A methionine at the very start of the chain was the most distinctive residue of this site on the bacterial addiction module toxin RelE, offering both a flexible hydrophobic side chain and backbone groups for hydrogen bonding. Around it lay strands, helices and loops, and the binder facing them was an antibody Fv. All structures came from a model, and the effects on binding were predicted from those interfaces rather than measured.

Target sequence: MYQIFRTTSFKKDYKKLSQKNKNILKELIIKLANNETLEEKYKDHKLIGDYLGCRECHVKPDLLLIYRIDNQVLELALVRIGNHSDLF

Starting design: VH: QVQLVQSGAEVKKPGSSVKVSCKASGGSFSDNVMSWVRQAPGQGLEYLGYILPVFDATRYNQKFKGRVTITADKSTSTAYMELSSLRSEDTAVYYCARAKDNRRSYDPLAYWGQGTMVTVSS VL: DVVMTQSPLSLPVTLGQPASISCRSSQSLLLSKGIHLLYWFQQRPGQSPRRLIYKVSNRDSGVPDRFSGSGSGTDFTLKISRVEAEDVGVYYCMQDIKPIGTFGQGTKLEIK

Predicted structure:
């Protein structure tokens, strides 16, 4: 099971979320922290450019989580959360 | 270092509930998973579940589904485990445990509380 | 639903002799290349459990170097090169690859 690390940007992004979206997000965070295989609907994939080394998945169609895994220390870093126009 | 201090021993009747507390000192509370493990007398270790306090996110062993509730109070750095509908087979020592908070290794169950004996008898 | 099976369950050992405990999992514990989520715990009589070994072979701080762990995939071993009196207790392996972690049955180490 991975330990969570939250970036300053993620903390700011998270505060803007509705309670409904916070509840949906926490279900996905638990899956990621437990290294569960994500269903295809999450469209999980690697990022390039400014987010090199990170992954993106769709918490829901209009809500994206940017995260990073470090298996050496068992860390799940939560980098950003928001819609595409806010993150890119 | 992280210290985990649990509430005192309890004696309960079948059908009642028990709520065990675990106060953490040292290190971050909100970002660290707090786990609960029990051990019946003369038996092995059994994982109950955990909480990630920052998200109020919980996961439970399906064996205890519906009877275990894990909560956290970030303001007091205290986690709670409540077990309802107690049976004699719930007689056990209940432990809280967590990983180190040093970003070198987050491997689980590095620090353990002293344990809380819960006795269920008629 | 990962089942952890320890062998032996009872291990009487002569003081100063080596001891070996086997742990087998019903599924691979591989997280990523070279990393398996397999842990060893010691519980001395009347005490809380203590983590000895994390990720198969890494000793925790304060664990004597007579303790070593090895293995991969589904087969893992804890070895004590020379058993001392303070090593009496029960030893557990645990997996953390699946939610929720699961423990082996325990191996009770005794001095004969």
């Amino acid at each position: 099971m991975y330990q969570i690390f939250r970036t300053t940007s993620f903390k700011k992004d998270y505060k803007k979320l509705s309670q409904k979206n916070k509840n949906i997000l926490k279900e996905l965070i638990i899956k990621l922290a437990n290294n569960e295989t994500l269903e295809e609907k999450y469209k999980d994939h690697k990022l390039i450019g400014d987010y090199l080394g990170c992954r993106e998945c769709h918490v829901k169609p209009d809500l994206l989580l940017i995260y990073r895994i470090d298996n050496q220390v068992l860390e799940l870093a939560l980098v950003r959360i928001g819609n595409h126009s806010d993150l890119f | 270092q992280v210290q985990l201090v649990q509430s005192g021993a309890e004696v309960k009747k079948p059908g009642s509930s028990v709520k065990v507390s675990c106060k953490a000192s040292g290190g971050s509370f909100s970002d660290n998973v707090m786990s609960w493990v029990r051990q019946a007398p003369g038996q092995g270790l059994e994982y109950l579940g955990y909480i990630l306090p920052v998200f109020d996110a919980t996961r439970y062993n399906q064996k205890f589904k519906g009877r275990v509730t894990i909560t956290a109070d970030k303001s007091t750095s205290t986690a709670y485990m409540e077990l309802s509908s107690l049976r004699s087979e719930d007689t056990a020592v209940y432990y809280c445990a967590r990983a180190k908070d040093n970003r070198r290794s987050y491997d689980p169950l590095a620090y353990w509380g002293q344990g809380t004996m819960v006795t269920v008898s008629s | 639903d990962v089942v952890m099976t320890q062998s032996p369950l009872s291990l009487p050992v002569t003081l100063g002799q080596p001891a070996s405990i086997s742990c087998r999992s019903s599924q691979s514990l591989l997280l990523s290349k070279g990393i398996h989520l397999l842990y060893w715990f010691q519980q001395r009589p009347g005490q809380s459990p203590r983590r000895l070994i994390y990720k198969v072979s890494n000793r925790d701080s304060g664990v004597p170097d007579r303790f070593s762990g090895s293995g991969s995939g589904t087969d893992f071993t804890l070895k004590i090169s020379r058993v001392e009196a303070e090593d009496v207790g029960v030893y557990y392996c645990m997996q953390d690859i699946k939610p929720i972690g699961t423990f082996g049955q325990g191996t009770k180490l005794e001095i004969k």

Numbering runs sequentially along each chain. Binder residues are marked heavy or light, and all others belong to the target. Each candidate was made from, and compared with, the parent sequence, meaning the best design up to that point.

## Candidate 1

The edits were heavy F55→H + light D96→Y. The phenylalanine had nestled among target R6, F10, Y14, I29 and L78, while the aspartate had hydrogen-bonded to the backbone of M1. The pair was predicted to weaken binding. The antibody adopted a different pose, with the histidine against F5 and A77 and the tyrosine bonded to the Q72 backbone. Either edit could have caused the move.

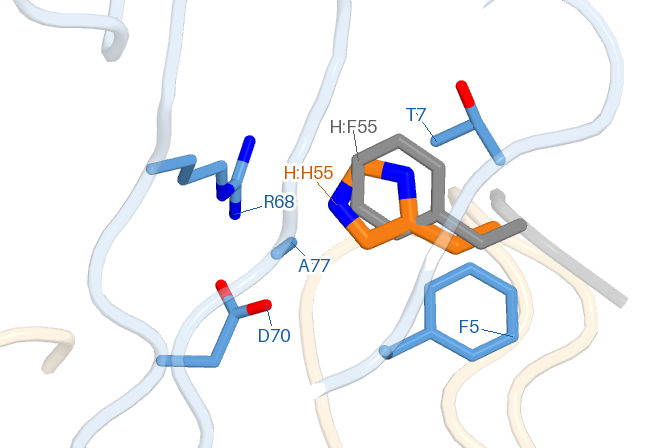
Heavy F55→H near target F5, T7, R68, D70 and A77, with the old binder laid onto the new pose, the old side chain gray, the new one orange and target residues blue. Throughout, dashed lines are the polar contacts of just the one model drawn; the text goes by what most predictions agree on, which may be fewer bonds.

## Candidate 2

Heavy D31→L + heavy A99→Q + light D96→I replaced, respectively, a salt bridge to target R6, a faint contact with Q3 and the residue holding M1. Binding was predicted to weaken greatly. No reliable pose emerged, so the cost could not be assigned, although two aspartates with polar contacts had been removed.

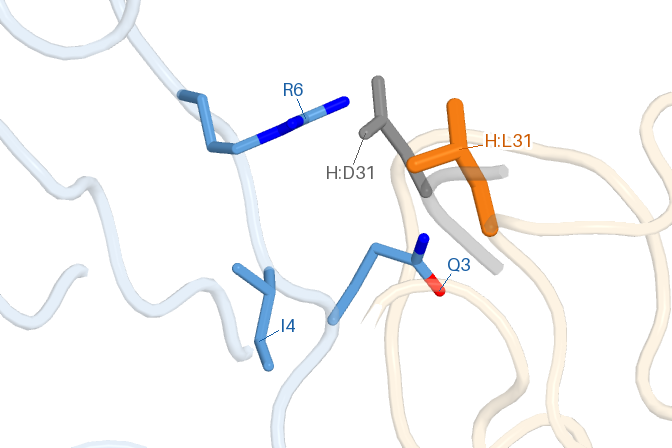
Heavy D31→L beside target Q3, I4 and R6.

## Candidate 3

Light D96→F changed only the aspartate bonded to target M1. This alone was predicted to weaken binding sharply, and the antibody could not be placed with confidence. A bulky nonpolar ring probably suited the polar end of the target chain much less than a small acidic group did.

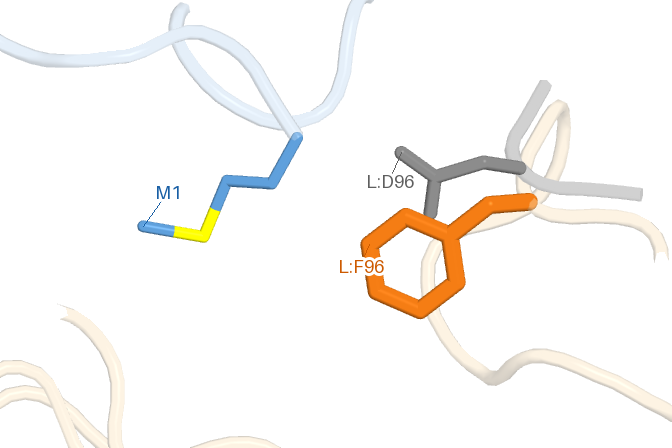
Light D96→F beside target M1.

## Candidate 4

Light D96→Y + light I97→L altered the partner of target M1 and a neighbor that had grazed N34 and N35. The prediction was much weaker binding. The pose was uncertain, but the result fitted the idea that light position 96 tolerated rings poorly, even one bearing a hydroxyl.

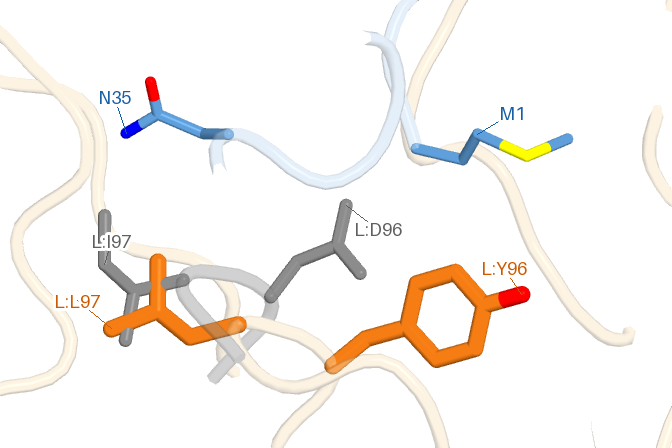
Light D96→Y + light I97→L with target M1 and N35.

## Candidate 5

Heavy Y106→D replaced a tyrosine that had lain across target Q3, L74 and E75 and shared a backbone hydrogen bond with V73. It was predicted to weaken binding severely. The aspartate kept only Q3, and light-chain contacts with N71 and Q72 were lost, although heavy R59 gained a salt bridge to E27. Losing the broad ring and bringing negative charge near E75 probably both hurt.

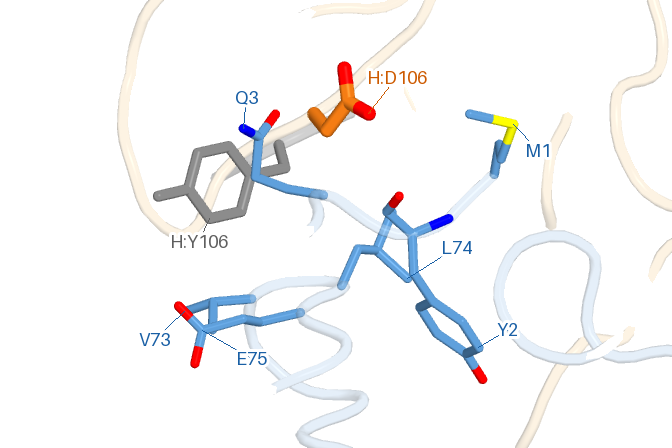
Heavy Y106→D among target M1, Y2, Q3, V73, L74 and E75.

## Candidate 6

Before heavy D56→W + heavy A57→Q + light K55→Y, the aspartate had made a backbone hydrogen bond to target K26, the alanine had rested on K26 and I30, and the lysine had brushed Q72 and L74. Together the edits were predicted to weaken binding greatly. Crowding against the target helix was plausible, but there was no dependable pose to confirm it.

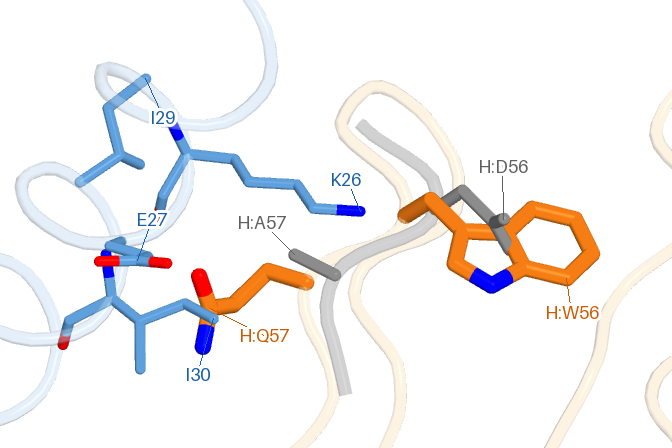
Heavy D56→W + heavy A57→Q, laid onto the earlier pose, near target K26, E27, I29 and I30.

## Candidate 7

Light K55→L + light D96→L changed the lysine bordering target Q72 and L74 and the aspartate bonded to M1. Predicted binding weakened steeply. Light L55 settled against L74, but light L96 hardly reached M1, and heavy Y106 lost its backbone bond to V73. The added hydrophobic contact apparently could not repay the missing hydrogen bonds.

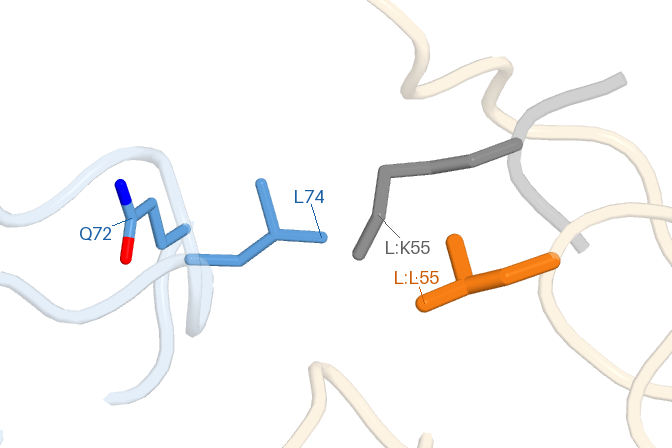
Light K55→L beside target Q72 and L74.

## Candidate 8

In heavy V54→D + light L31→N, the old valine had leaned on target R6 and the old leucine on Y2, N35 and N71. The combination was predicted to weaken binding substantially and gave no trustworthy pose. Both edits exchanged hydrophobic packing for polar groups, which are costly to strip of water, so either might have been responsible.

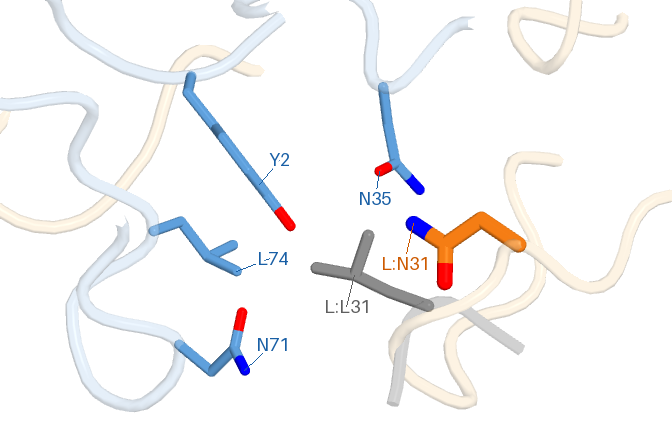
Light L31→N near target Y2, N35, N71 and L74.

## Candidate 9

Heavy D31→T put a neutral residue in place of the salt-bridge partner of target R6. It was predicted to weaken binding. Threonine only skimmed Q3, I4 and R6, and light D96 lost part of its hold on M1. The charge pair seemed to help seat the antibody.

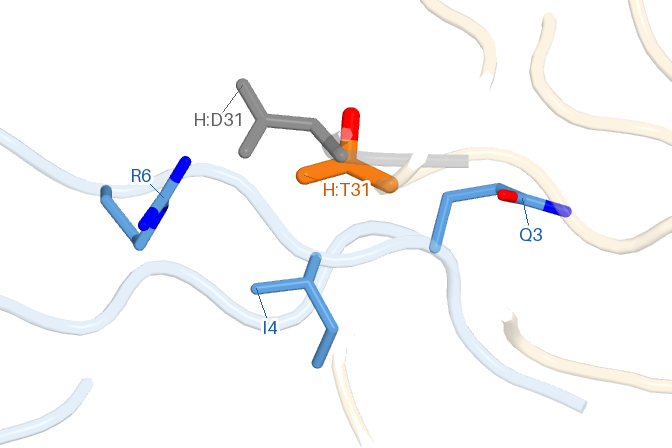
Heavy D31→T beside target Q3, I4 and R6.

## Candidate 10

Heavy D107→Y replaced an aspartate lying against target L74. The edit was predicted to strengthen binding and entered the parent sequence. Tyrosine met the same leucine, and its ring probably made a better neighbor for that hydrophobic side chain than a carboxylate had. The gain came even though heavy R103 now sat near the similarly charged target R68.

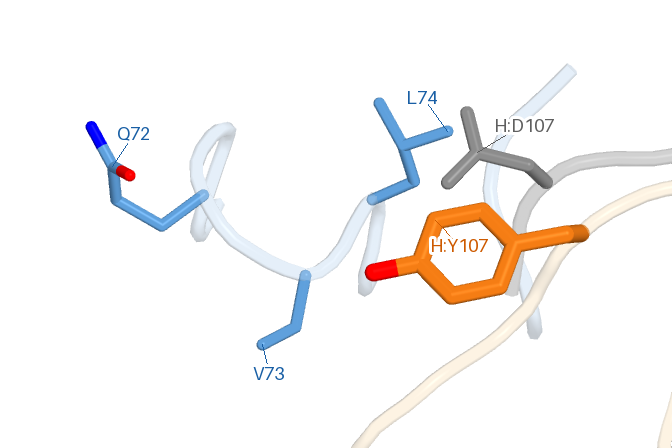
Heavy D107→Y with target Q72, V73 and L74.

## Candidate 11

Heavy V54→I + heavy Y107→T + light L37→M changed the valine on target R6 and both the tyrosine and the leucine on L74. A large weakening of binding was predicted. Isoleucine and methionine kept their partners, whereas threonine made no lasting contact. That made the lost ring the likeliest cause, though it was not tested alone.

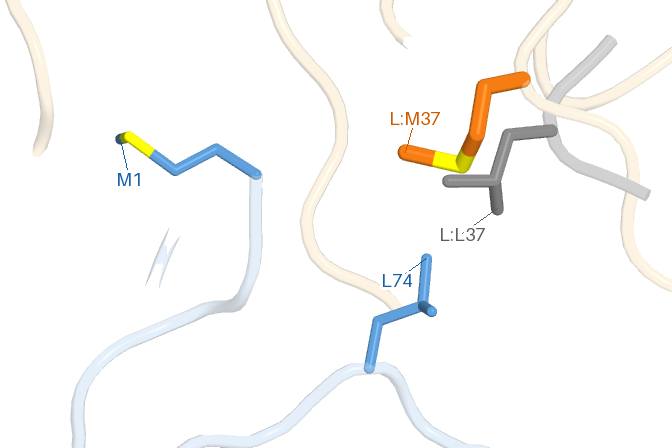
Light L37→M near target M1 and L74.

## Candidate 12

The edits were heavy F55→N + heavy Y106→K + light L31→P. In the parent sequence, the phenylalanine had touched target F10, Y14, I29 and L78, the tyrosine Q3, and the leucine Y2, N35 and N71. Binding was predicted to weaken drastically. The model found no convincing pose, perhaps because packing was removed from separate parts of the site at once.

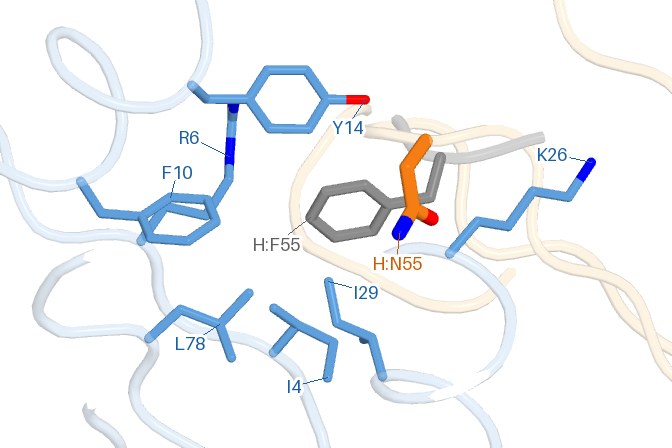
Heavy F55→N among target I4, R6, F10, Y14, K26, I29 and L78.

## Candidate 13

Light L31→D changed just the leucine resting on target Y2, N35 and N71. It was predicted to weaken binding greatly. Aspartate made only glancing contact with Y2 and L74, and new contacts from light S32 and light K33 did not compensate. The position appeared to need nonpolar bulk that a short, charged side chain lacked.

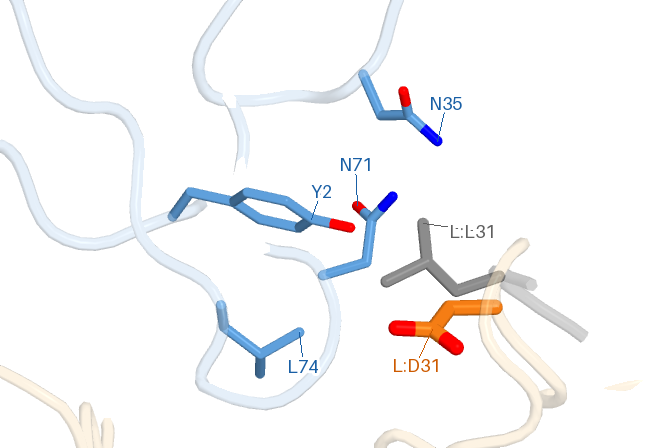
Light L31→D near target Y2, N35, N71 and L74.

## Candidate 14

Heavy L52→I + heavy R104→Y + light V56→A replaced a leucine against target I4, an arginine grazing V73 and a valine without a steady partner. The set was predicted to strengthen binding, and all three edits were carried forward. Contacts at those positions stayed the same, while light P99 gained packing against N34. The contacts offered no clear explanation.

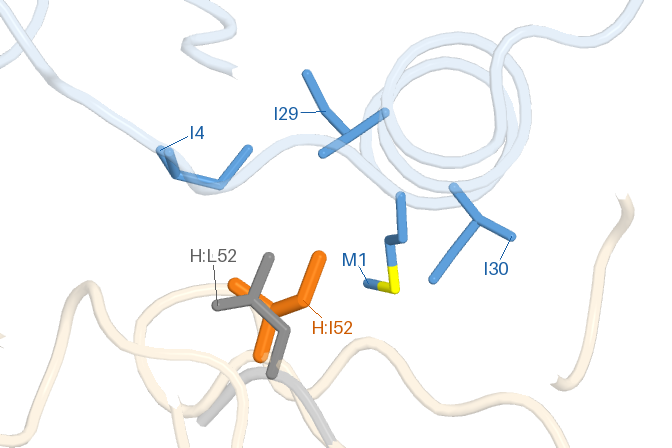
Heavy L52→I with target M1, I4, I29 and I30.

## Candidate 15

Heavy D31→N + heavy Y104→R changed the aspartate paired with target R6 and reverted the tyrosine just reaching V73. Weaker binding was predicted. Asparagine hydrogen-bonded to R6, and arginine remained at the fringe of V73. As with threonine earlier, losing the salt bridge probably mattered, though the reversion may have contributed.

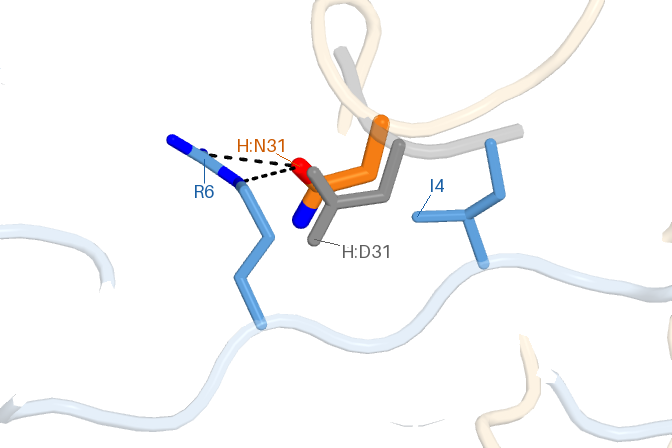
Heavy D31→N beside target I4 and R6.

## Candidate 16

Heavy A57→L + light L31→R enlarged the alanine on target I30 and the leucine on Y2, N35 and N71. These edits were predicted to weaken binding. Heavy L57 reached K26 and I29 as well, and light R31 added a hydrogen bond to Y2. However, heavy Y106 let go of E75, and light I35 of N71 and Q72, suggesting that local gains disturbed the wider fit.

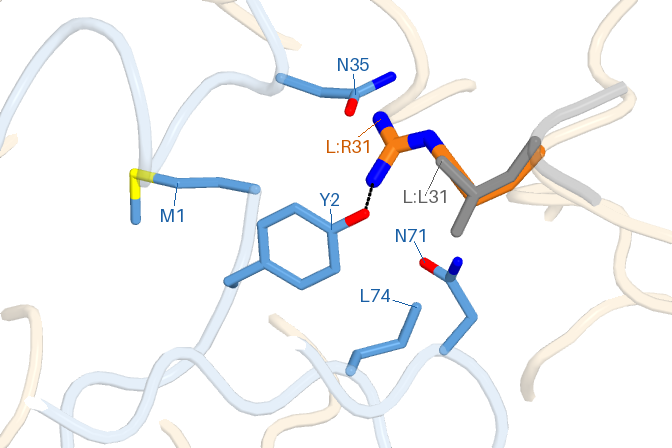
Light L31→R among target M1, Y2, N35, N71 and L74.

## Candidate 17

Heavy F55→W + heavy P108→K replaced the ring among target F10, Y14, I29 and L78 and a proline at the edge of L74. The pair was predicted to weaken binding sharply. Tryptophan also reached I4, R6 and K26, and lysine met M1, but heavy V33, heavy I52 and heavy V54 lost contacts along the target's first strand. The larger ring may have wedged its neighbors away, though the loss of a loop-stiffening proline could also have been responsible.

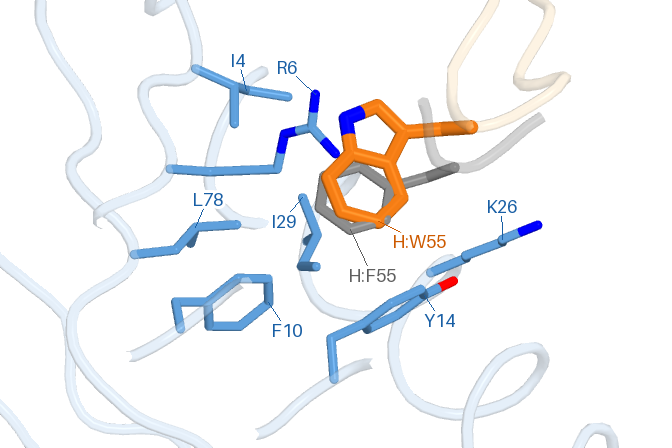
Heavy F55→W among target I4, R6, F10, Y14, K26, I29 and L78.

## Candidate 18

Heavy R59→F + light P99→A replaced an arginine salt-bridged to target E36 and a proline against N34. Binding was predicted to strengthen, and both edits were kept. Phenylalanine lay on I30 and alanine stayed on N34, while light L31 lost contact with Y2. Covering the hydrophobic I30 may have been worth more than the salt bridge, but neither edit was isolated.

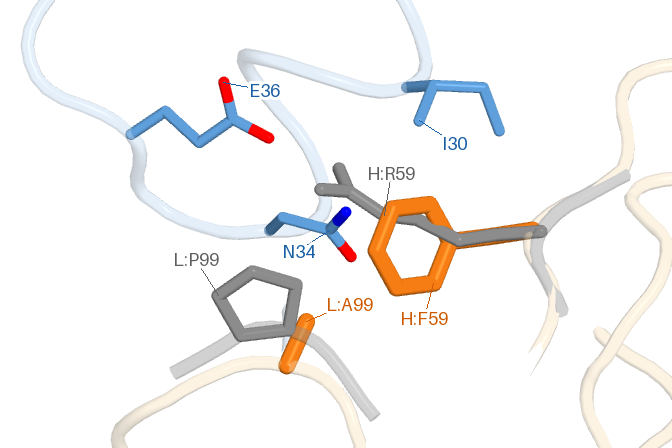
Heavy R59→F + light P99→A with target I30, N34 and E36.

## The final design

Candidate 18 was the best overall and was predicted to bind far more strongly than the starting design. It carried heavy L52→I + heavy R59→F + heavy R104→Y + heavy D107→Y + light V56→A + light P99→A.

Final sequence: VH: QVQLVQSGAEVKKPGSSVKVSCKASGGSFSDNVMSWVRQAPGQGLEYLGYIIPVFDATFYNQKFKGRVTITADKSTSTAYMELSSLRSEDTAVYYCARAKDNRYSYYPLAYWGQGTMVTVSS VL: DVVMTQSPLSLPVTLGQPASISCRSSQSLLLSKGIHLLYWFQQRPGQSPRRLIYKASNRDSGVPDRFSGSGSGTDFTLKISRVEAEDVGVYYCMQDIKAIGTFGQGTKLEIK

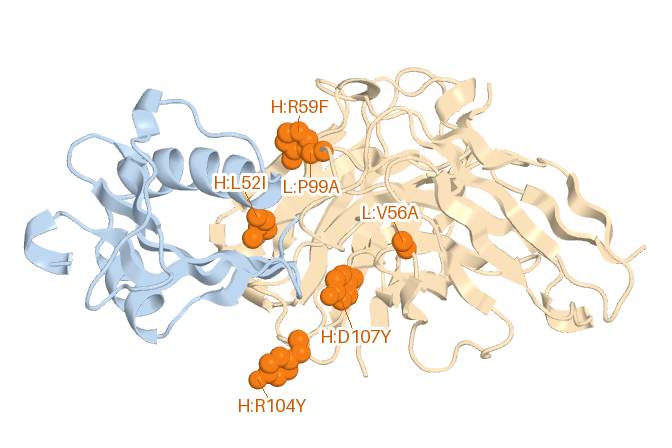
The whole final complex, with the target pale blue, the binder pale orange and side chains that differ from the start as orange spheres.

The predictions favored small acidic anchors: light D96 at the backbone of target M1, and heavy D31 opposite R6. Elsewhere they favored hydrophobic cover, with aromatic rings at heavy 106 and heavy 107 around L74 and a leucine at light 31 beside N71. On the less direct evidence of combined edits, they also favored phenylalanine at heavy 55, in the pocket of F10, Y14, I29 and L78, and at heavy 59, over I30.

The changes to avoid, by the same predictions, were neutralizing either anchor, putting short polar residues where rings or leucine packed, and adding bulk that won local contacts while loosening the rest of the interface.